The target is an integron gene cassette protein from Pseudomonas.

Target sequence: MEAVMKLKILALCSLALASTMATAESLSEMYPGPWRSGPSQSITKALAEQGVEGCKKYRYRVAAKSESEFLVYCYRGGDAKSAYMVWPNIHKVLGPYQPDSSL

Starting antibody Fv, with heavy (HC) and light (LC) chains each numbered sequentially: VH: EVQLVQSGAEVKKPGSSVKVSCKASGGTARVYEDSWVRQAPGQGLEWMGGILPPMGNINYAQKFQGRVTITADESTSTAYMELSSLRSEDTAVYYCARLEFSPDDLSVSWGQGTLVTVSS VL: NFMLTQPHSVSESPGKTVTISCTRSSGNIAHGSVLWYQQRPGSAPTTVIYRNDKRPSGVPDRFSGSIDSSSNSASLTISGLKTEDEADYYCQSDDISTQQTVFGGGTKLTVL

Here is the predicted structure of the unmutated complex.
């Protein structure tokens, strides 16, 4: 299931061709869903370790190729306000990013 | 381990622009962040900005906001940094660096550096 | 943003131990994983510590890293000093709230 992200910056692409041409994966291909409601102990711990604020209520998606990588949307007032990528096993969080409403 | 190879040295006039390339090979990470760091002669390392492909996110250091543009071309595995309105104080070695993420580890690789000289 | 402050220089004799500090001016040193880079003259930086205290493959175990919340600082410790350790050392951490990467000012290590 590999389309590669095409938006702004895309992951490594090679130019073999067929339906399997290596291109950047889109965000929906990297994190296909479904959305799951927090809390998850590992995600909550990683967010706290990195000093993330404003993410007491969140939903998340699991990465297609790893059960230890997550896309997290933080909610305030019923709206997703920020997004993070979370790797609990290496204690890493990237963000905040703007949530993609198409997900 | 990813290898990062940068474009060659450049000599530029004040007021012009420079675009430095950074070609990646050998890396297997699906998620990575490419950063640009410069070093003026005799000075320390200075972060200019970085780009994270999966989120489409580009971050610039406040000092360079408005003068730096960071892009990438996935089809060639090449990142670019363009600095405009060059001044003599922009004379520096420009490095690319890649931070690769996996569920179990994190790694950092550096390019060899590109000397940009800005002189009349 | 915060700043990371390092001593300008440190020196010590071969076989001894040095510690290079990296003090974060605001916020919490524990928030924003610390990396340490070694740069020899004329060379690109190389990573000697990442994730506060981890060594990349090929980095000798005489290099170690730590953080200390009470002083809001990170430390790079080099034991059994060798003349090849003479280099500039930089710490780095991220400001997650502003998505900025911050480098320390660098420390010149002289091995006498």
């Amino acid at each position: 299931m590999e389309a590669v992200m095409k938006l702004k910056i895309l992951a490594l692409c090679s130019l073999a061709l067929a339906s399997t041409m290596a291109t950047a994966e889109s965000l929906s291909e990297m994190y296909p869903g479904p959305w799951r409601s927090g809390p998850s102990q590992s995600i909550t711990k990683a967010l706290a370790e990195q000093g993330v604020e404003g993410c007491k209520k969140y939903r998340y998606r699991v990465a297609a190729k790893s059960e230890s990588e997550f896309l997290v949307y933080c909610y305030r007032g019923g709206d997703a306000k920020s997004a993070y990528m979370v790797w609990p096993n290496i204690h890493k969080v990237l963000g905040p990013y703007q949530p993609d409403s198409s997900l | 381990e990813v290898q990062l190879v940068q474009s060659g040295a450049e000599v530029k006039k004040p007021g012009s622009s420079v675009k430095v390339s950074c070609k990646a090979s050998g890396g297997t990470a699906r998620v990575y962040e490419d950063s640009w760091v410069r070093q003026a002669p005799g000075q320390g390392l200075e972060w200019m900005g970085g780009i994270l492909p999966p989120m489409g996110n580009i971050n610039y250091a406040q000092k360079f906001q408005g003068r730096v543009t960071i892009t990438a071309d996935e089809s060639t595995s090449t990142a670019y940094m363009e600095l405009s309105s060059l001044r003599s104080e922009d004379t520096a070695v420009y490095y690319c660096a890649r931070l690769e993420f996996s569920p179990d580890d994190l790694s950092v690789s550096w390019g060899q550096g590109t000397l940009v000289t800005v002189s009349s | 943003n915060f700043m990371l402050t390092q001593p300008h220089s440190v020196s010590e004799s071969p076989g001894k131990t040095v510690t290079i500090s990296c003090t974060r001016s605001s916020g919490n040193i524990a928030h924003g994983s610390v990396l340490w880079y070694q740069q020899r003259p004329g060379s690109a930086p190389t990573t000697v510590i990442y994730r506060n205290d981890k060594r990349p493959s090929g980095v000798p175990d005489r290099f170690s890293g730590s953080i200390d919340s009470s002083s809001n600082s990170a430390s790079l410790t080099i034991s059994g000093l060798k003349t090849e350790d003479e280099a500039d050392y930089y710490c780095q951490s991220d400001d997650i709230s502003t998505q900025q990467t911050v480098f320390g000012g660098g420390t010149k290590l002289t091995v006498l």

All structures here are predicted, and every binding outcome is inferred from them rather than measured.

## Mutant 1: HC Tyr32Lys/LC Arg51Trp

HC Tyr32 has no steady target contact, while LC Arg51 lies against target Ile90 and hydrogen-bonds to its backbone. The double mutant ranks worse than the starting sequence. It cannot be placed reliably on the target, so there are no new contacts to interpret, and neither substitution can be blamed alone.

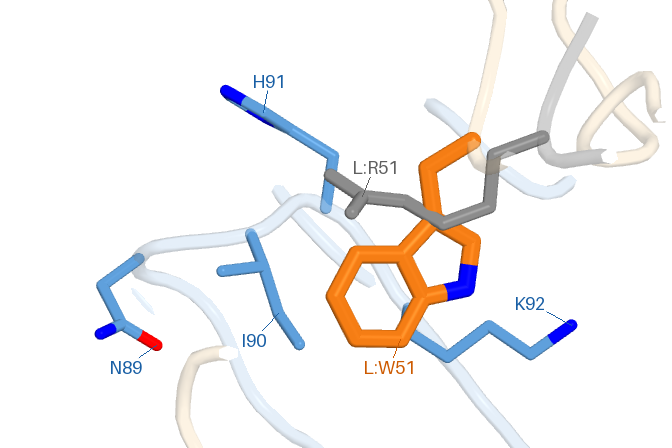
LC Arg51Trp, with the old side chain gray, the new one orange and target Asn89 to Lys92 blue. These views use one predicted model apiece and draw its polar contacts as dashes; the discussion ignores those that don't recur across predictions.

## Mutant 2: HC Phe101Val

In CDR-H3, Phe101 contacts target Trp87, Lys92 and Leu94. Valine ranks far better, and this mutant becomes the parent sequence. Of those contacts it keeps only Trp87, but the pose shifts and HC Leu106 now meets target Lys92. The smaller side chain probably lets the loop settle in a way the ring prevents.

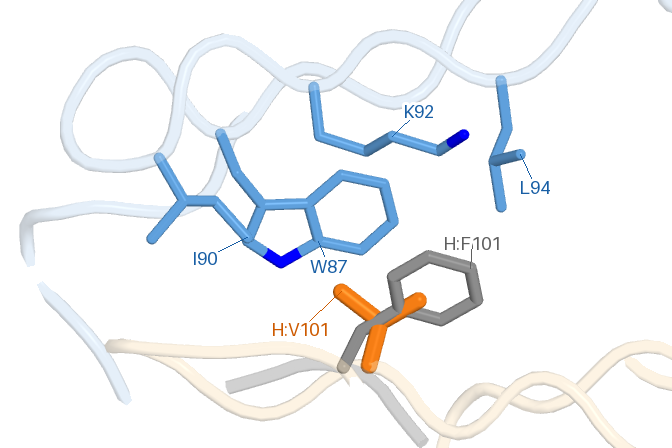
HC Phe101Val beside target Trp87, Ile90, Lys92 and Leu94.

## Mutant 3: HC Leu52Gly

Leu52 of CDR-H2 rests on target Tyr97. With glycine here, the design ranks far worse than the parent sequence. The position loses steady contact, probably leaving a hydrophobic patch uncovered, and a new hydrogen bond from the HC Pro103 backbone to target Asn89 does not compensate.

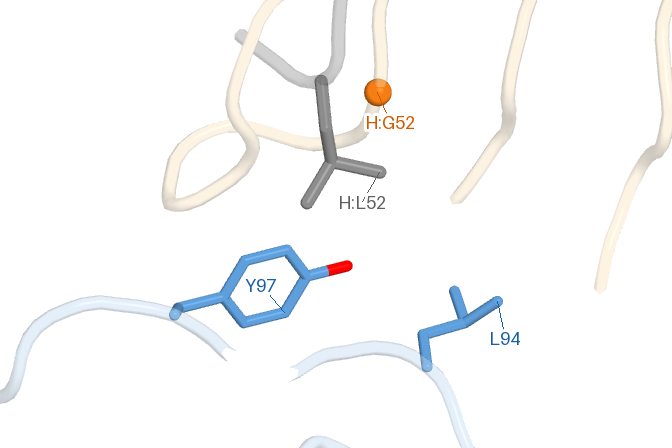
HC Leu52Gly near target Leu94 and Tyr97.

## Mutant 4: HC Arg30Tyr

Arg30 in CDR-H1 forms a salt bridge with target Glu25 but also sits against the like-charged target Lys65. The mutant ranks worse. Tyrosine touches target Met30, Lys65 and Glu69 and hydrogen-bonds to Glu69, yet the lost salt bridge seems to matter more than these contacts or the relief of repulsion.

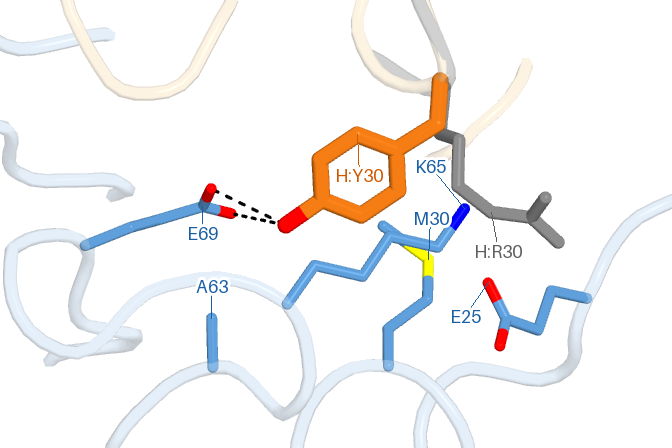
HC Arg30Tyr among target Glu25, Met30, Lys65 and Glu69, with the old binder overlaid on the new pose.

## Mutant 5: LC Ser33Gly/Ile96Arg

Ser33 in CDR-L1 grazes target Gln50, and Ile96 in CDR-L3 contacts target Val93. The pair ranks better, and both substitutions join the parent sequence. Glycine remains peripheral, whereas arginine lies along target Val52 and Val93 and hydrogen-bonds to the target backbone at Gln50, Val93 and Gly95. A long hydrogen-bond donor plausibly suits these carbonyls, although neither substitution is tested alone.

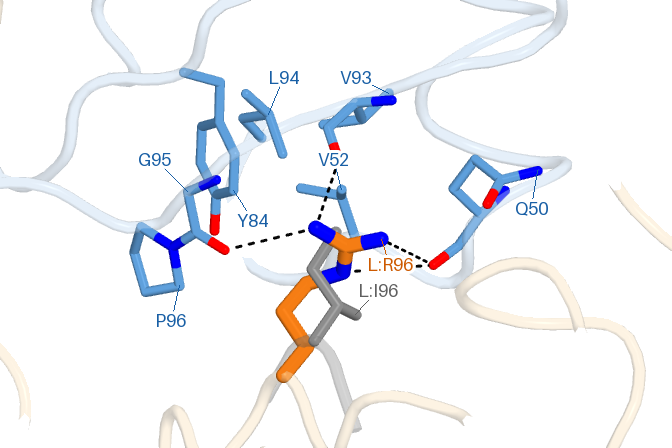
LC Ile96Arg with target Gln50, Val52, Val93 and Gly95.

## Mutant 6: HC Asp105Gly

Asp105 in CDR-H3 only brushes target Ile90. Its replacement ranks far worse. Glycine is just as marginal, but elsewhere HC Pro103 leaves target Ser66 and bonds to target Asn89, LC Gly32 loses its backbone hydrogen bond to target Gln50, and HC Arg30 gains a salt bridge with target Glu69. These mixed changes do not explain the drop; glycine may loosen the loop.

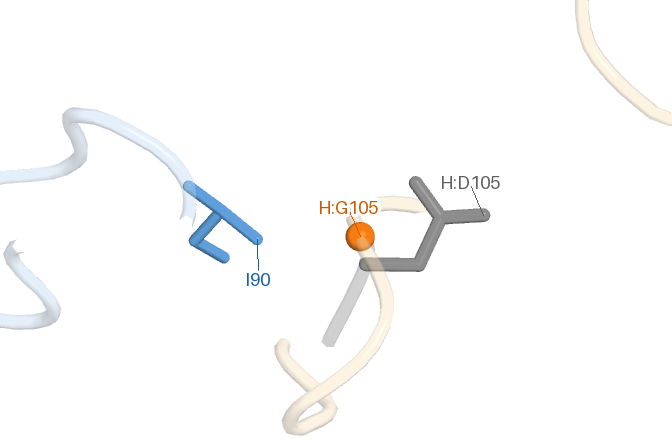
HC Asp105Gly next to target Ile90.

## Mutant 7: HC Val101Met

HC Val101 sits against target Trp87. Methionine ranks far worse. It keeps that contact and reaches target Leu94, as phenylalanine does, while HC Val31 loses target Met85. Both larger residues trail valine, which suggests that room here is limited.

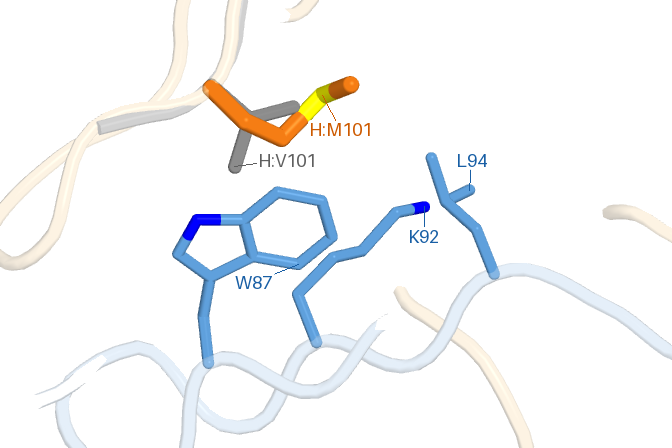
HC Val101Met with target Trp87, Lys92 and Leu94, the old binder superposed on the new pose.

## Mutant 8: HC Leu52Arg

Here a charged side chain replaces the leucine that covers target Tyr97. The result ranks far worse. Arginine hardly reaches the ring, HC Asn57 loses it too, and LC Arg96 gives up its bond to target Gly95. A long, charged residue seems a poor substitute for compact hydrophobic packing.

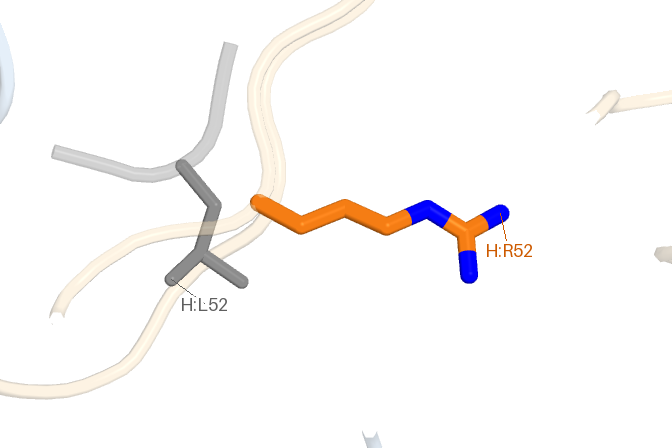
HC Leu52Arg, with the old binder overlaid on the new pose and no target residue close enough to draw.

## Mutant 9: LC His31Asp

His31 of CDR-L1 lies over target Gln50 and Gly51, where a helix runs into a loop. Aspartate ranks far worse. It touches the same residues, so the contacts offer no explanation, though a negative charge may be unwelcome near target Glu49.

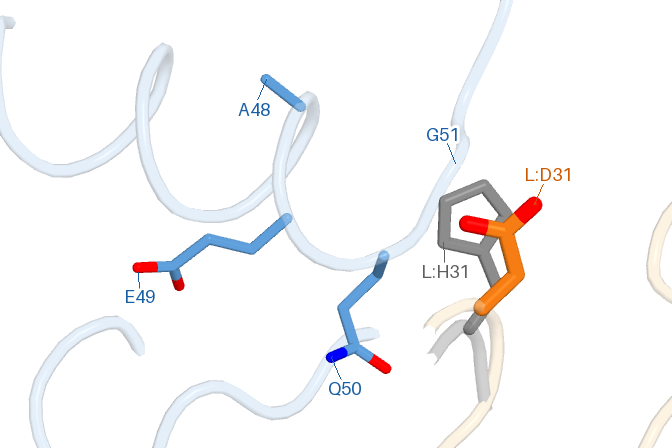
LC His31Asp beside target Ala48, Glu49, Gln50 and Gly51.

## Mutant 10: HC Met55Phe

Met55 in CDR-H2 nestles among target Leu27, Leu71, Met85 and Tyr97. The phenylalanine mutant ranks worse, even though it keeps all these contacts and adds target Ala83. Flexible methionine probably follows this hydrophobic surface more comfortably than a rigid ring.

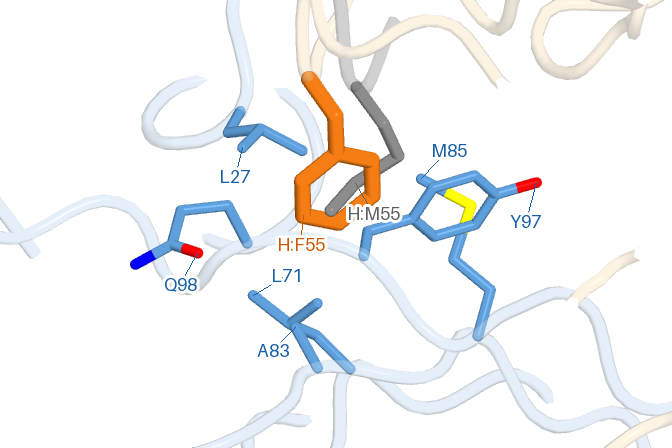
HC Met55Phe among target Leu27, Leu71, Ala83, Met85 and Tyr97.

## Mutant 11: LC Arg51Phe

Arg51 in CDR-L2 engages target Ile90 through both packing and a backbone hydrogen bond. This substitution ranks far worse. Phenylalanine, whose side chain cannot donate that bond, meets target Gln50 and His91 instead. LC Gly32 also loses its bond to Gln50, and HC Met55 parts from target Leu71, suggesting that arginine helps anchor the pose.

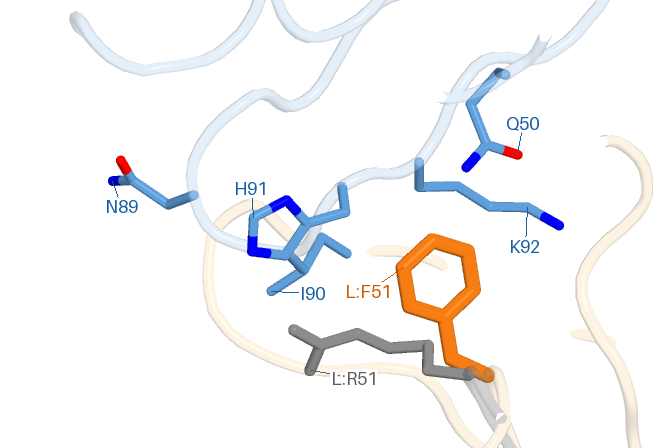
LC Arg51Phe near target Gln50, Ile90 and His91.

## Mutant 12: HC Pro54Thr

In the parent sequence, Pro54 of CDR-H2 touches target Met30. Threonine ranks better and is carried forward. The local contact is unchanged, but HC Pro103 now reaches target Trp87. Releasing proline's backbone constraint may allow a small adjustment across the interface.

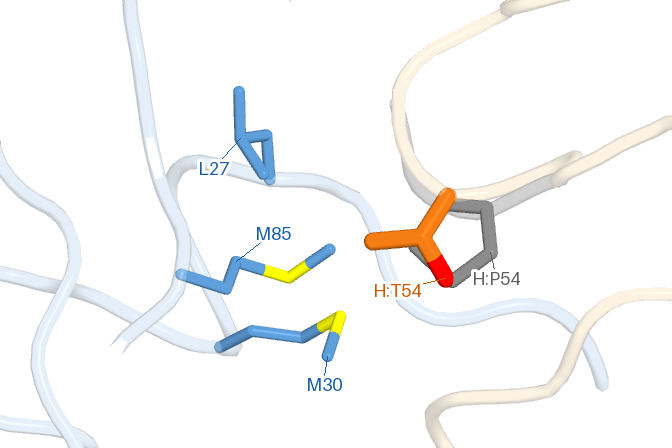
HC Pro54Thr with target Leu27, Met30 and Met85.

## Mutant 13: LC Arg96Trp

LC Arg96 now hydrogen-bonds to the target backbone at Gln50 and Val93 and contacts target Val52, Val93 and Pro96. Tryptophan ranks worse. It spreads over target Gln50, Gly51, Val52, Tyr84 and Pro96 and keeps the Gln50 bond, but loses the one to Val93. Bridging the two backbone segments appears to count for more than covering extra surface.

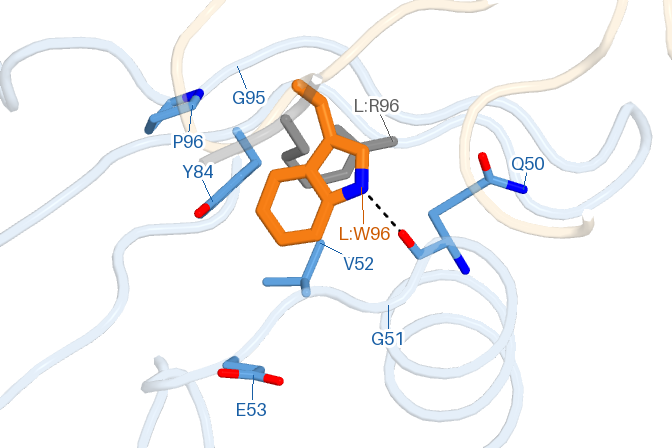
LC Arg96Trp among target Gln50, Gly51, Val52, Tyr84 and Pro96.

## Mutant 14: HC Asp104Ala

Asp104 in CDR-H3 makes only glancing contact with target Ile90. The mutant ranks about level with the parent sequence, which keeps its aspartate. Alanine is equally peripheral, so this side chain probably contributes little.

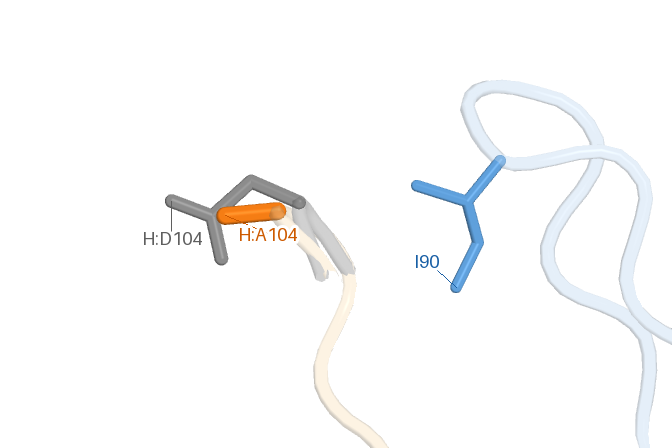
HC Asp104Ala beside target Ile90.

## Mutant 15: HC Leu52Trp

HC Leu52 at this stage contacts target Met85 and Tyr97. With tryptophan, the design ranks far worse. The indole leaves both for target Leu94, and among other rearrangements LC Arg96 loses its bond to target Val93. Glycine, arginine and tryptophan all forfeit the packing on target Tyr97, pointing to a need for leucine's size as well as its hydrophobicity.

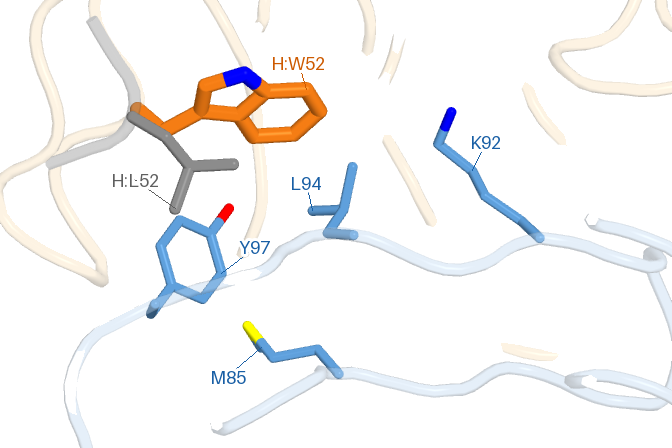
HC Leu52Trp with target Met85, Lys92, Leu94 and Tyr97.

## Mutant 16: HC Asn57Phe/LC His31Tyr

HC Asn57 in CDR-H2 touches target Tyr97, and LC His31 covers target Gln50 and Gly51. Together the substitutions rank worse. Both rings keep those contacts and tyrosine adds target Glu49, but LC Arg51 loses its bond to target Ile90 and HC Pro103 leaves target Trp87. The added bulk may disturb the pose, though the two effects cannot be separated.

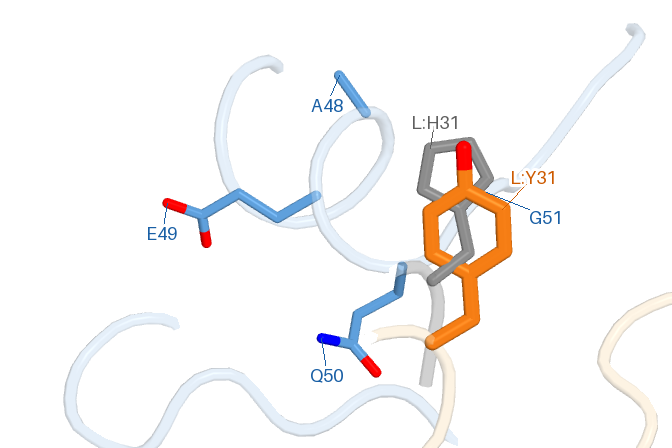
LC His31Tyr next to target Ala48, Glu49, Gln50 and Gly51.

## What the predictions favor

The best design is mutant 12, carrying HC Pro54Thr/Phe101Val and LC Ser33Gly/Ile96Arg. It ranks far better than the start, and its interface is predicted with confidence.

Final sequence: VH: EVQLVQSGAEVKKPGSSVKVSCKASGGTARVYEDSWVRQAPGQGLEWMGGILPTMGNINYAQKFQGRVTITADESTSTAYMELSSLRSEDTAVYYCARLEVSPDDLSVSWGQGTLVTVSS VL: NFMLTQPHSVSESPGKTVTISCTRSSGNIAHGGVLWYQQRPGSAPTTVIYRNDKRPSGVPDRFSGSIDSSSNSASLTISGLKTEDEADYYCQSDDRSTQQTVFGGGTKLTVL

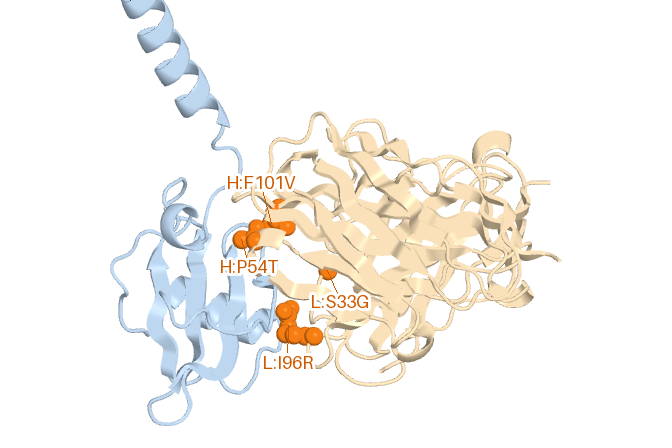
The final complex, with the target pale blue, the binder pale orange and side chains that differ from the start as orange spheres.

The predictions favor moderately sized hydrophobic side chains at the core: HC Leu52 and Met55 on the patch around target Met85 and Tyr97, and a compact HC Val101 on target Trp87. Threonine is preferred to proline at HC 54.

Around that core they favor arginines, with HC Arg30 pairing with target Glu25, LC Arg51 bonding to the target backbone at Ile90, and LC Arg96 doing so at Gln50 and Val93. LC His31 and HC Asp105 are best kept, although their contacts do not show why. Glycine at HC 52 or 105, arginine at HC 52, methionine at HC 101 and aspartate at LC 31 are all strongly disfavored. Larger aromatic replacements also rank worse wherever they are tried, even when they touch more of the target.